# Designing a minibinder against a Rad52/22 family repair protein

This site poses a problem of mixed chemistry. Aromatic and aliphatic side chains lie among charges of both signs and exposed backbone, so a binder must cover greasy surface without leaving polar groups buried and unpaired. The target is a Rad52/22 family double-strand break repair protein from Paenibacillus, possibly a single domain of it.

Target sequence: MDDREIMKRLQDPFLPDEIEWRVGSTNGDKTKGIALAYVTNRAIQNRLDEVFGVFGWRNEFREWKNNSQLCGISVKVDGEWVTKWDGADDSNMEAVKGGLSDAMKRAAYQWGIGRYLYNLESVWVDLIPAGKSHKMKAPPKLPAWALPEGYSYGVKPVVEPHQDIPPPALKAKYELFKGSMEGFESWVSMMQEKGRNYREMEHILQEGLNKKKESA

Starting minibinder, 94 residues: EAFRLEGLSPEERRRRLRRKMRKLIREGKEVGQKPKQGAEAVFIFILFHRVPRELVRRSLKRVLESIFEEEGIPLSEEDRRLLEEMEEFFRRPR

In silico complex, binder last:
């Protein structure tokens, strides 16, 4: 694919189940709030895998002043690595403590991933109590322009969405390191929420295996 | 309606941003937001939509005070300090 095709594909809409919604601001009695749409870290990773291949991209995280975090997403194009950086801002304001602090989602924007979501109209949603806090009664529906072509709510698509399938090598290294496959899916999900791709996960497991070997 | 600033002059960007901020403040008033919550909704909007810092770093407090006045929402001294804090956030180097 040439650069224009790559950028177009990176900016393609996501399915609603690839979008996570967070409450940004509420009214006084916490019965209404503004919903914010984010692409999940898993969906970002799957998009990068699809466009660049599982070995064609990586993350880099750096701590920055005042416990801020920077994320660089590197992709390989024509044999060269290109990196785009962004970061999560450090703020003491209560309203920005939520999902706005995810450096990987912000770096993904620099690559065009999920960029269209930033054009969404602000949407008020009903809230219900959830312990001492509040959660959305239901997520809002995305407008037609923010949905994949042909998508309809409540109708299963004829063509299945992109599926996240861990590489067999990753599974094998996990089992070698842990002694079983127990907890594999939870561990992968945790790593994906930290912005790690499958190659980085394999590296982490390999480092752990190397340490066990050195200690034996 | 999509919120876009791409391709607009700086003056047009400021006008469109102001219109959005007023819409957020008015909608918040209708659902019972207090001034603090309305200001925070705007702050989140600016961050979420990646509004360029140069559009707000020297004017955010003044513009919001004007909008609250237009909407008939009185501001306390605490509210005004919050608006100053919000503007200062955007003045800091990144």
């Amino acid at each position: 694919m040439d650069d224009r095709e790559i950028m177009k594909r990176l900016q393609d809409p996501f399915l609603p189940d690839e979008i996570e919604w967070r409450v940004g601001s509420t009214n006084g009695d916490k019965t209404k709030g503004i919903a914010l749409a984010y692409v999940t870290n898993r969906a970002i990773q799957n998009r990068l895998d699809e466009v660049f291949g599982v070995f064609g991209w990586r993350n880099e995280f750096r701590e920055w002043k005042n416990n801020s975090q920077l994320c660089g997403i590197s992709v390989k194009v024509d044999g060269e690595w290109v990196t785009k950086w962004d970061g999560a801002d450090d703020s003491n304001m209560e309203a920005v403590k939520g999902g706005l602090s995810d450096a990987m989602k912000r770096a993904a924007y620099q690559w065009g991933i999920g960029r269209y979501l930033y054009n969404l109209e602000s949407v008020w949603v009903d809230l219900i109590p959830a312990g001492k806090s509040h959660k959305m009664k239901a997520p809002p529906k995305l407008p037609a322009w923010a949905l994949p072509e042909g998508y309809s709510y409540g109708v299963k698509p004829v063509v299945e969405p992109h599926q996240d399938i861990p590489p067999p090598a990753l599974k094998a290294k996990y089992e070698l390191f842990k002694g079983s496959m127990e907890g594999f899916e939870s561990w992968v999900s945790m790593m994906q929420e930290k912005g790690r791709n499958y190659r980085e996960m394999e590296h982490i497991l390999q480092e752990g295996l190397n340490k066990k070997k050195e200690s034996a | 309606e999509a919120f876009r600033l791409e391709g607009l002059s700086p003056e047009e960007r400021r006008r469109r941003l102001r219109r959005k901020m007023r819409k957020l403040i008015r909608e918040g008033k209708e659902v019972g937001q207090k001034p603090k919550q309305g200001a925070e909704a705007v702050f989140i909007f600016i961050l979420f939509h990646r509004v360029p810092r140069e559009l707000v770093r020297r004017s955010l407090k003044r513009v919001l005070e004007s909008i609250f006045e237009e909407e008939g929402i009185p501001l306390s001294e605490e509210d005004r300090r919050l608006l100053e804090e919000m503007e200062e956030f955007f003045r800091r180097p990144r």

All structures and outcomes here are computational predictions, not measurements. Each step mutates the working design, meaning the best binder so far, and is judged against it. Mutations always belong to the binder, and because they come in pairs, an outcome belongs to the pair.

## Helix 2 and its surroundings

Problem 1. What follows from G28S in helix 1 and F43E in helix 2?

Solution. The variant ranks far lower, and the starting design stays. Binder F43 rests on target M93 and V96, while binder G28 only grazes target W124. The variant cannot be placed reliably, so its contacts are unknown. A carboxylate plausibly suits that greasy patch poorly.

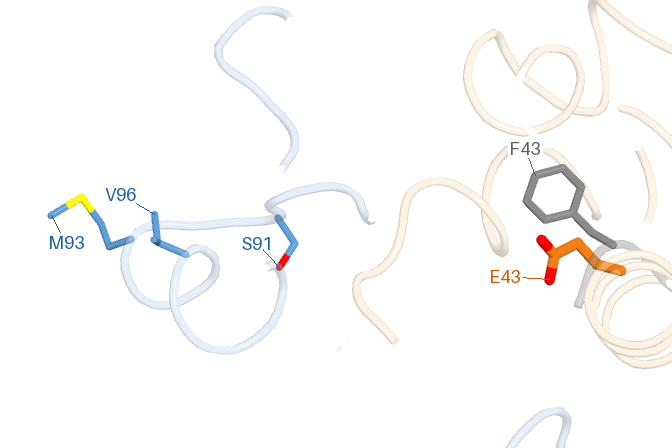
F43E with target S91, M93 and V96; in close-ups the old side chain is gray, the new one orange and target residues blue. Here and below, any dashes link polar atoms that lie close in one sampled model; the discussion ignores those that don't recur across predictions.

Problem 2. How does the design fare with F45W and H49M, both in helix 2?

Solution. The pair is predicted to be very harmful and is dropped. Binder F45 hardly reaches target S122, whereas H49 hydrogen-bonds to the backbone of target Y118. No dependable arrangement emerges for the variant. Methionine cannot replace histidine's polar ring, and tryptophan may be too bulky.

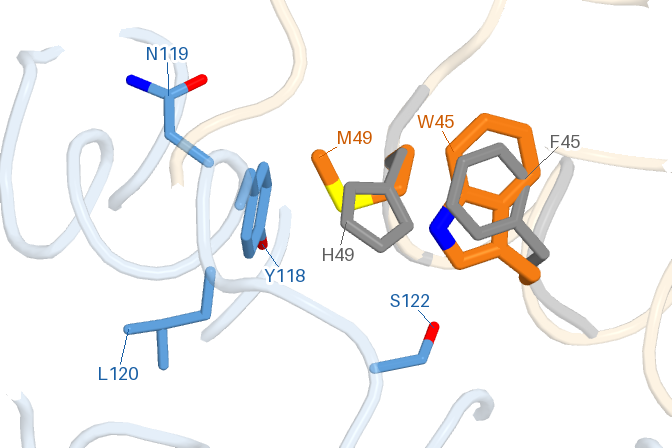
H49M and F45W, overlaid on the earlier pose, with target Y118 and S122.

Problem 3. What do L47Y in helix 2 and R50Q in the following loop do?

Solution. They are predicted to destabilize the complex greatly and are not kept. Binder L47 lies against target V96 and L100; tyrosine keeps V96 but trades L100 for acidic D89. Binder R50, although near the like charge of target R106, forms a salt bridge with target D86 and leans on Y109 and Y118. Glutamine retains only the Y118 contact, so lost charge pairing and lost packing may both contribute.

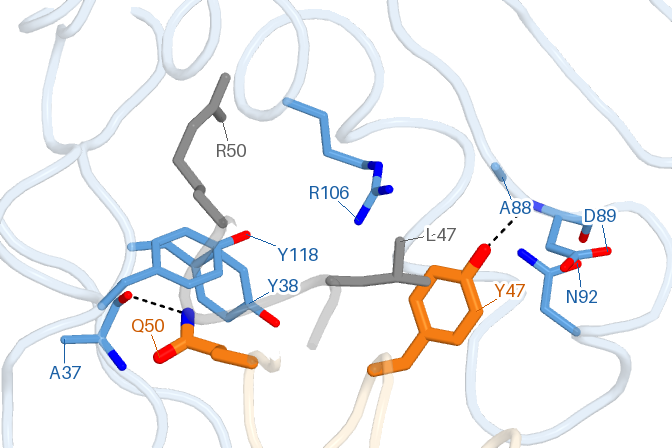
R50Q and L47Y, with the old binder overlaid on the new pose, near target D89, R106 and Y118.

## The target's strands and adjoining loop

Problem 4. What follows from K20F in helix 1 and I44E in helix 2?

Solution. The variant ranks higher and becomes the working design. Binder I44 covers target G24, S25, L36 and A95. Glutamate gives up A95 but adds hydrogen bonds to the backbone and side chain of target S25. Its methylene groups can pack while its tip accepts hydrogen bonds, which may suit this strand. Binder F20 lies against target E121, replacing lysine's salt bridge. The gain comes despite lost hydrogen bonds from binder E27, G32 and Q33.

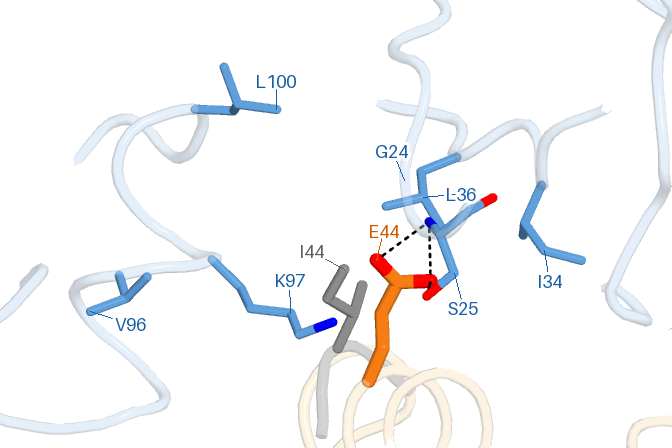
I44E with target G24, S25, L36 and V96.

Problem 5. How do E1K at the N-terminus and Q37L in helix 2 fare?

Solution. This variant is far inferior by the score and is discarded. Binder E1 bonds to target E121 through its backbone, and Q37 hydrogen-bonds to the backbone of target N27. The new pose is too uncertain to read, but leucine's inability to make a side-chain hydrogen bond is one possible cause.

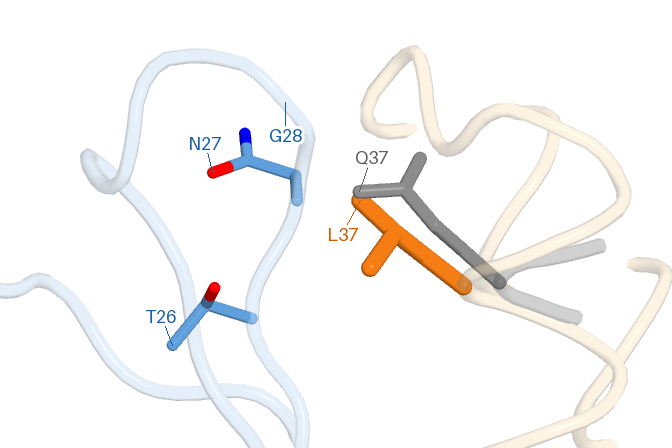
Q37L with target T26, N27 and G28.

## The end of helix 2

Problem 6. What happens with F48R and H49W at the end of helix 2?

Solution. The design ranks far lower, so neither mutation stays. Binder R48 keeps phenylalanine's contacts with target L36, Y38 and Y118, adding hydrogen bonds to Y38 and the A37 backbone. Binder W49 preserves the bond to the target Y118 backbone and also packs there. Elsewhere, binder E44 stops packing against target S25. The cost of burying a charge among hydrophobic residues may outweigh the added bonds.

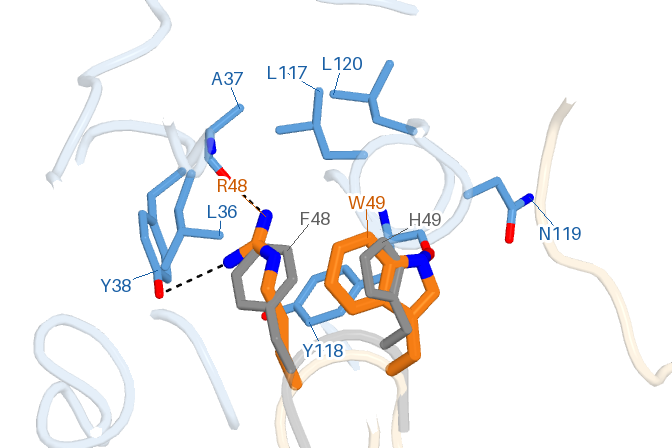
F48R and H49W with target L36, A37, Y38 and Y118.

Problem 7. What is the effect of R50M after helix 2 and F89Y in helix 4?

Solution. The predicted harm is large, and the working design stands. Binder M50 still touches target Y109 and Y118, but loses both the D86 salt bridge and the like-charge approach to R106. Binder position 89 moves from target N92 to R106, where tyrosine packs and hydrogen-bonds. Binder F43 leaves target M93 as L47 and L82 reach it. These mixed changes offer no clear explanation.

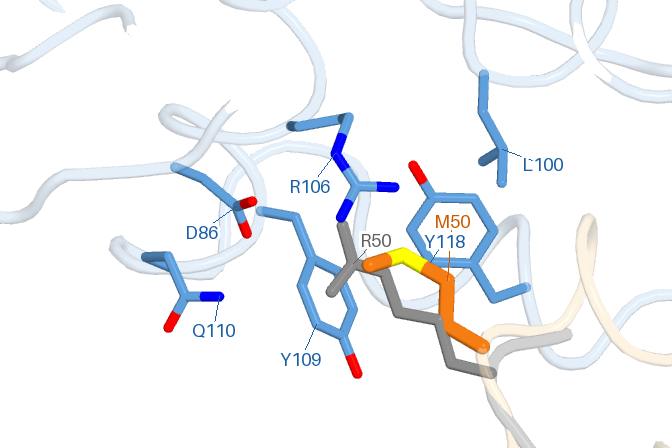
R50M with target D86, R106, Y109 and Y118.

Problem 8. What happens with L47E and F48Y in helix 2?

Solution. The pair is predicted to stabilize the complex and joins the working design. Binder L47 has no consistent partner by now, whereas E47 rests on target L100. Binder Y48 keeps the ring's contacts with target L36, Y38 and Y118, adds A37, and hydrogen-bonds to the backbones of A37 and L117. A neutral hydroxyl may satisfy those groups without the burial cost suspected for arginine. Meanwhile, binder R50 loses its salt bridge with target D86 and settles against R106.

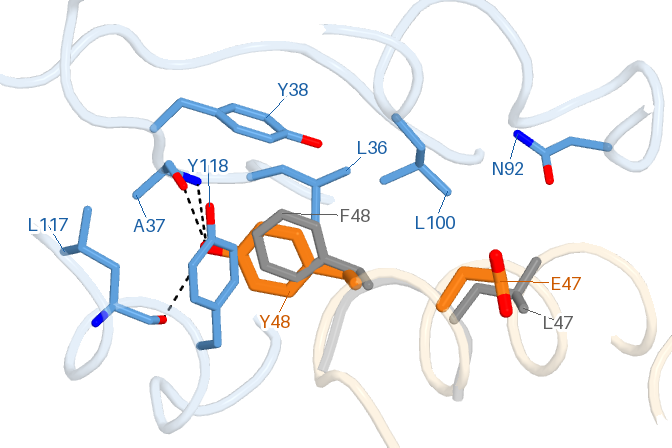
F48Y and L47E with target A37, Y38, L100 and L117.

Problem 9. How does the design respond to G28M in helix 1 and R50W after helix 2?

Solution. By the score it is far inferior, and both mutations are dropped. Binder M28 packs against target W124, which glycine only brushes. Binder W50 keeps arginine's packing with target R106 and Y109 and adds Y118. However, binder V31 loses target K32, and binder Q33 loses target W124, so the added bulk may displace neighbours.

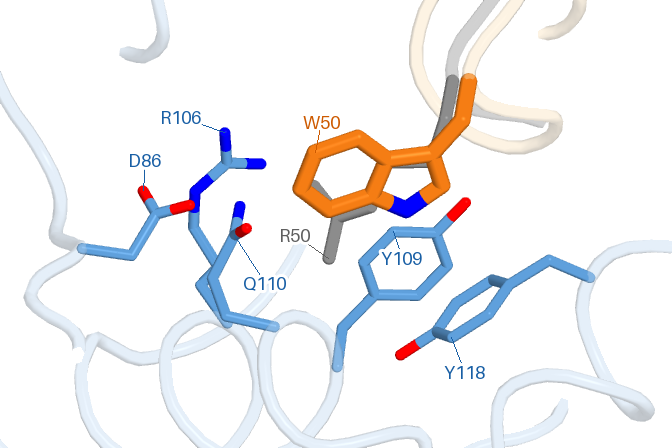
R50W with target R106, Y109 and Y118.

## The binder's termini and first two helices

Problem 10. What do E1D at the N-terminus and V31Y in helix 1 do?

Solution. They are predicted to be harmless, ranking about the same, and the working design is unchanged. Binder D1 keeps the backbone bond to target E121 but brings a like charge near it. Binder Y31 retains valine's backbone bond to target N27 and its packing with K32 and W124, though not with N27. Bonds made through the backbone can survive a change of side chain, which may explain the tolerance.

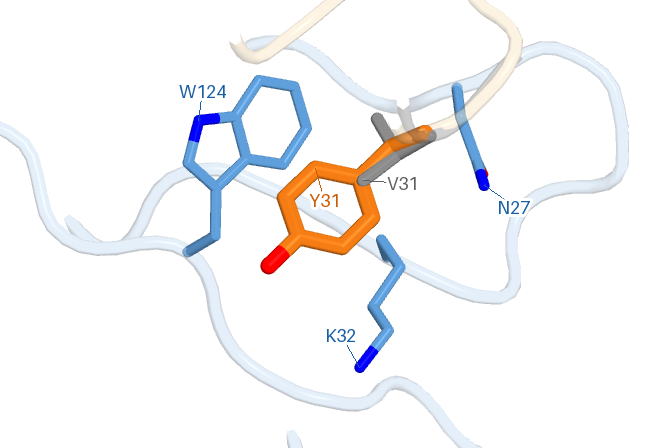
V31Y with target N27, K32 and W124.

Problem 11. What follows from F45V in helix 2 and R94K at the C-terminus?

Solution. Strong destabilization is predicted, and the pair is set aside. Binder position 45 still only skims target S122. Binder K94 keeps the salt bridge with target D89 and avoids the like charge of R106. These local contacts do not explain the drop, although binder E1 and K23 both lose their bonds to target E121.

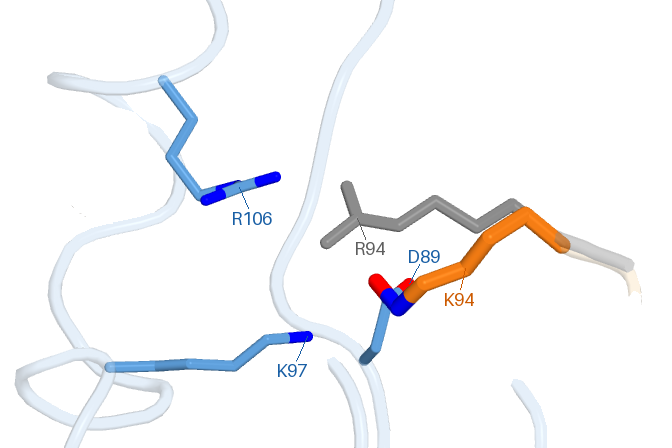
R94K with target D89, K97 and R106.

Problem 12. How do E1L at the N-terminus and F43Y in helix 2 fare?

Solution. The variant ranks far lower and is not kept. The binder shifts, with L1 losing the bond to target E121 and Y43 losing phenylalanine's hold on target M93 and V96. Taken with step 1, this suggests that the patch disfavors polar groups, even a hydroxyl, though neither step isolates position 43.

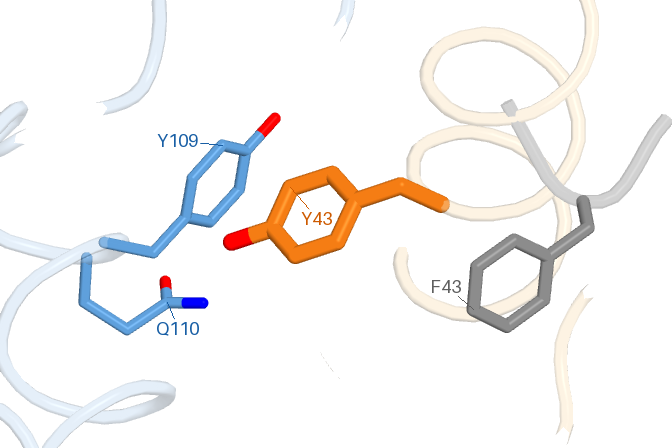
F43Y, with the old binder overlaid on the new pose, near target Y109 and Q110.

## The middle of helix 2

Problem 13. What is the effect of A41N and E44S in helix 2?

Solution. This step is predicted to be very harmful and is rejected. Binder A41 lightly touches target S25 and I34, while N41 presses on S25 in an altered pose. Binder S44 merely brushes target V96, giving up glutamate's strand packing and hydrogen bonds to S25. Serine is probably too short to reach.

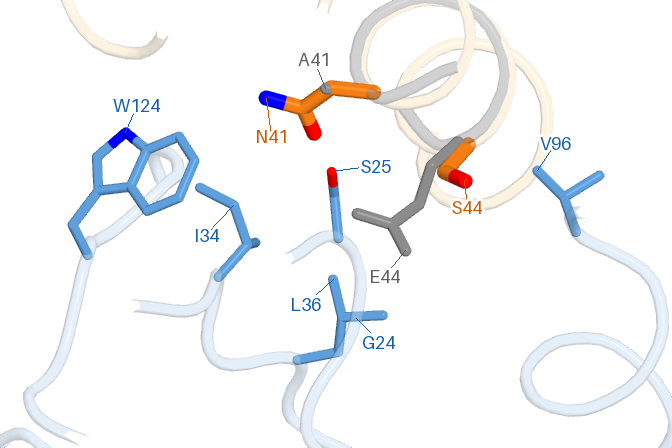
E44S and A41N with target S25, I34, L36 and V96.

Problem 14. What if A41N is paired with L82T in helix 4?

Solution. The result is far inferior by the score, so the working design stays. The binder moves, leaving N41 just within reach of target K97, and T82 loses leucine's faint contact with target M93. Binder F43 comes off target M93 and V96, and binder E27 no longer packs against target W124. Residues with little direct contact may still govern how the binder sits.

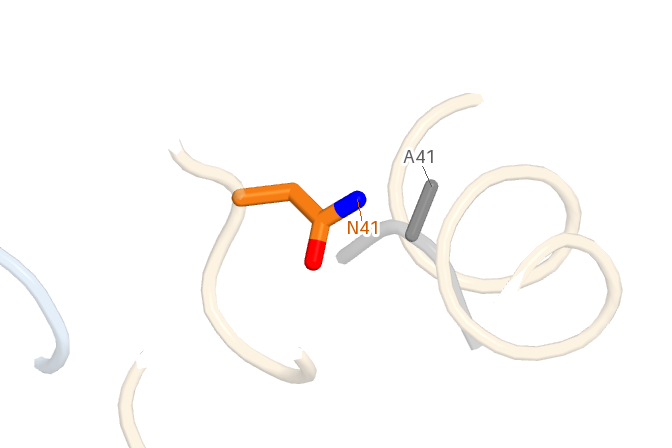
A41N, with the old binder overlaid on the new pose and no target residue near enough to draw.

Problem 15. What if A41N accompanies E27D in helix 1?

Solution. The pair ranks far lower and is discarded. Binder E27 packs against and hydrogen-bonds to target W124, and A41 sits by target S25 and I34. The variant has no trustworthy placement, though aspartate may fall short of the tryptophan. Every pairing of A41N fares badly, suggesting a need for a small residue there, but it is never tested alone.

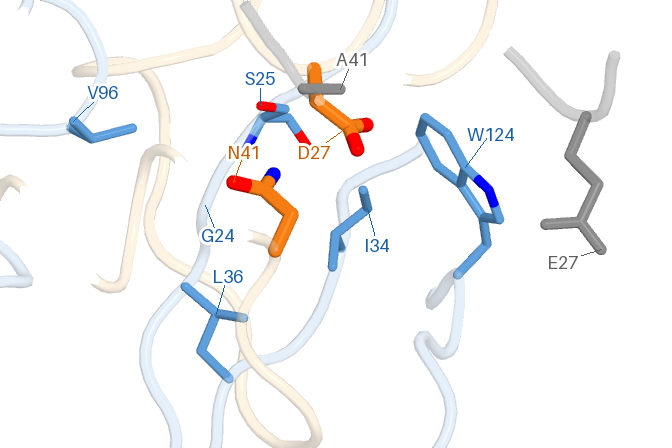
E27D and A41N, overlaid on the earlier pose, with target S25, I34 and W124.

## Around the target's aromatic residues

Problem 16. How does the design respond to Y48F in helix 2 and R50E just beyond it?

Solution. The mutations are predicted to destabilize the complex severely, and neither is kept. No reliable pose is found. Phenylalanine lacks the hydroxyl that bonds to the backbones of target A37 and L117. Glutamate might seem a good partner for target R106, but may not reproduce arginine's packing on R106 and Y109.

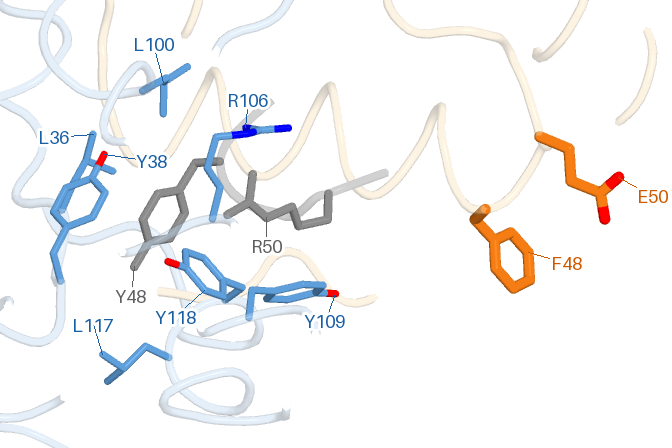
Y48F and R50E, overlaid on the earlier pose, with target Y38, R106, Y109 and L117.

Problem 17. What do K23Y in helix 1 and F89Q in helix 4 do?

Solution. The variant ranks lower, leaving the working design in place. Binder Y23 finds no lasting partner where lysine forms a salt bridge with target E121. Binder position 89 grazes target S91 before and after, and binder F43 loses target V96. The missing salt bridge and packing are both plausible costs.

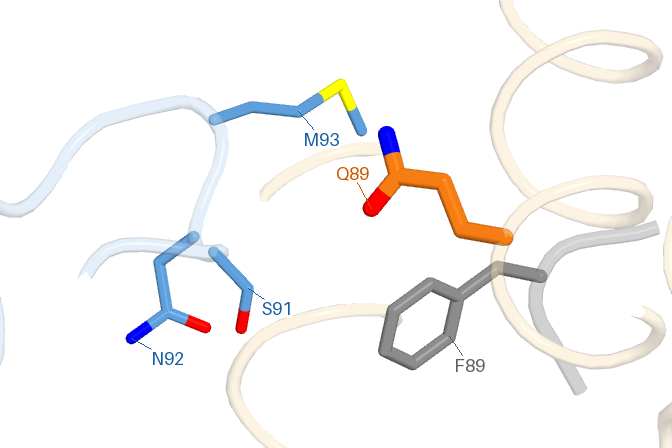
F89Q with target S91, N92 and M93.

Problem 18. What follows from E27W in helix 1 and H49W in helix 2?

Solution. Large harm is predicted, and the pair is dropped. Binder E27 hydrogen-bonds to target W124, and binder H49 to the target Y118 backbone. The variant cannot be positioned with confidence. The large rings may crowd the interface, although step 6 shows that W49 can keep its hydrogen bond.

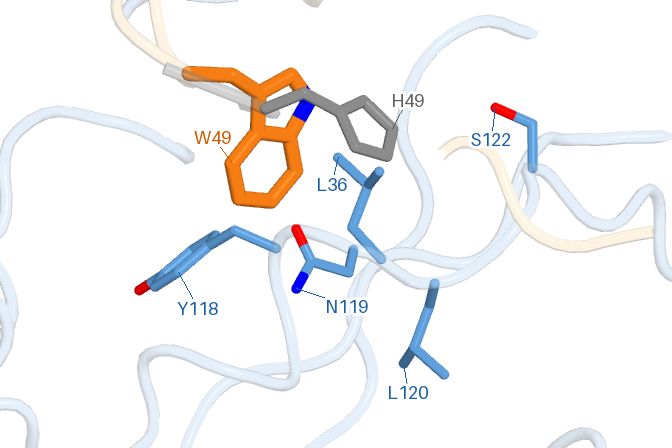
H49W, overlaid on the earlier pose, with target Y118, N119 and L120.

## The whole interface

The best design comes from step 8. It carries K20F, I44E, L47E and F48Y, ranks far higher than the start and has a confidently predicted interface.

Final sequence: EAFRLEGLSPEERRRRLRRFMRKLIREGKEVGQKPKQGAEAVFEFIEYHRVPRELVRRSLKRVLESIFEEEGIPLSEEDRRLLEEMEEFFRRPR

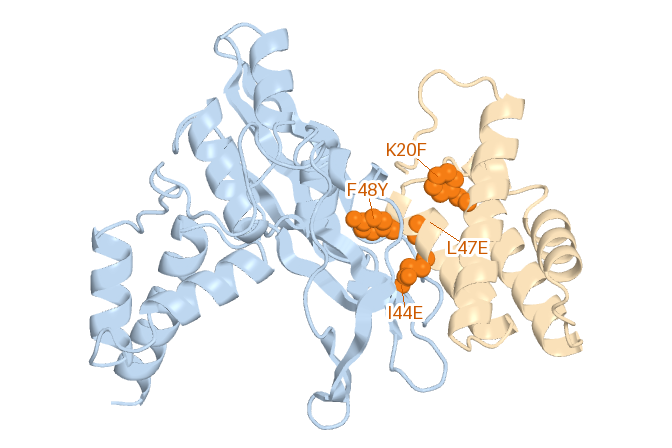
The final complex, with the target pale blue, the binder pale orange and side chains that differ from the start as orange spheres.

The predictions favor a helix 2 that combines packing with hydrogen bonds to the target's backbone. Binder position 43 suits a nonpolar ring against target M93 and V96. Position 44 suits a glutamate that reaches target S25, and position 48 a tyrosine that packs while bonding to target A37 and L117. Beside them, binder E47 rests on target L100, and binder H49 bonds to target Y118.

Around this core, the predictions favor keeping binder K23 opposite target E121, E27 against target W124, R50 on target Y109 and R94 paired with target D89. Binder position 31 appears to accept valine or tyrosine.

With the caution that all the evidence comes from paired mutations, the predictions disfavor polar groups at binder position 43, asparagine at 41, a short side chain at 44, a positive charge at 48 and every tested replacement of R50.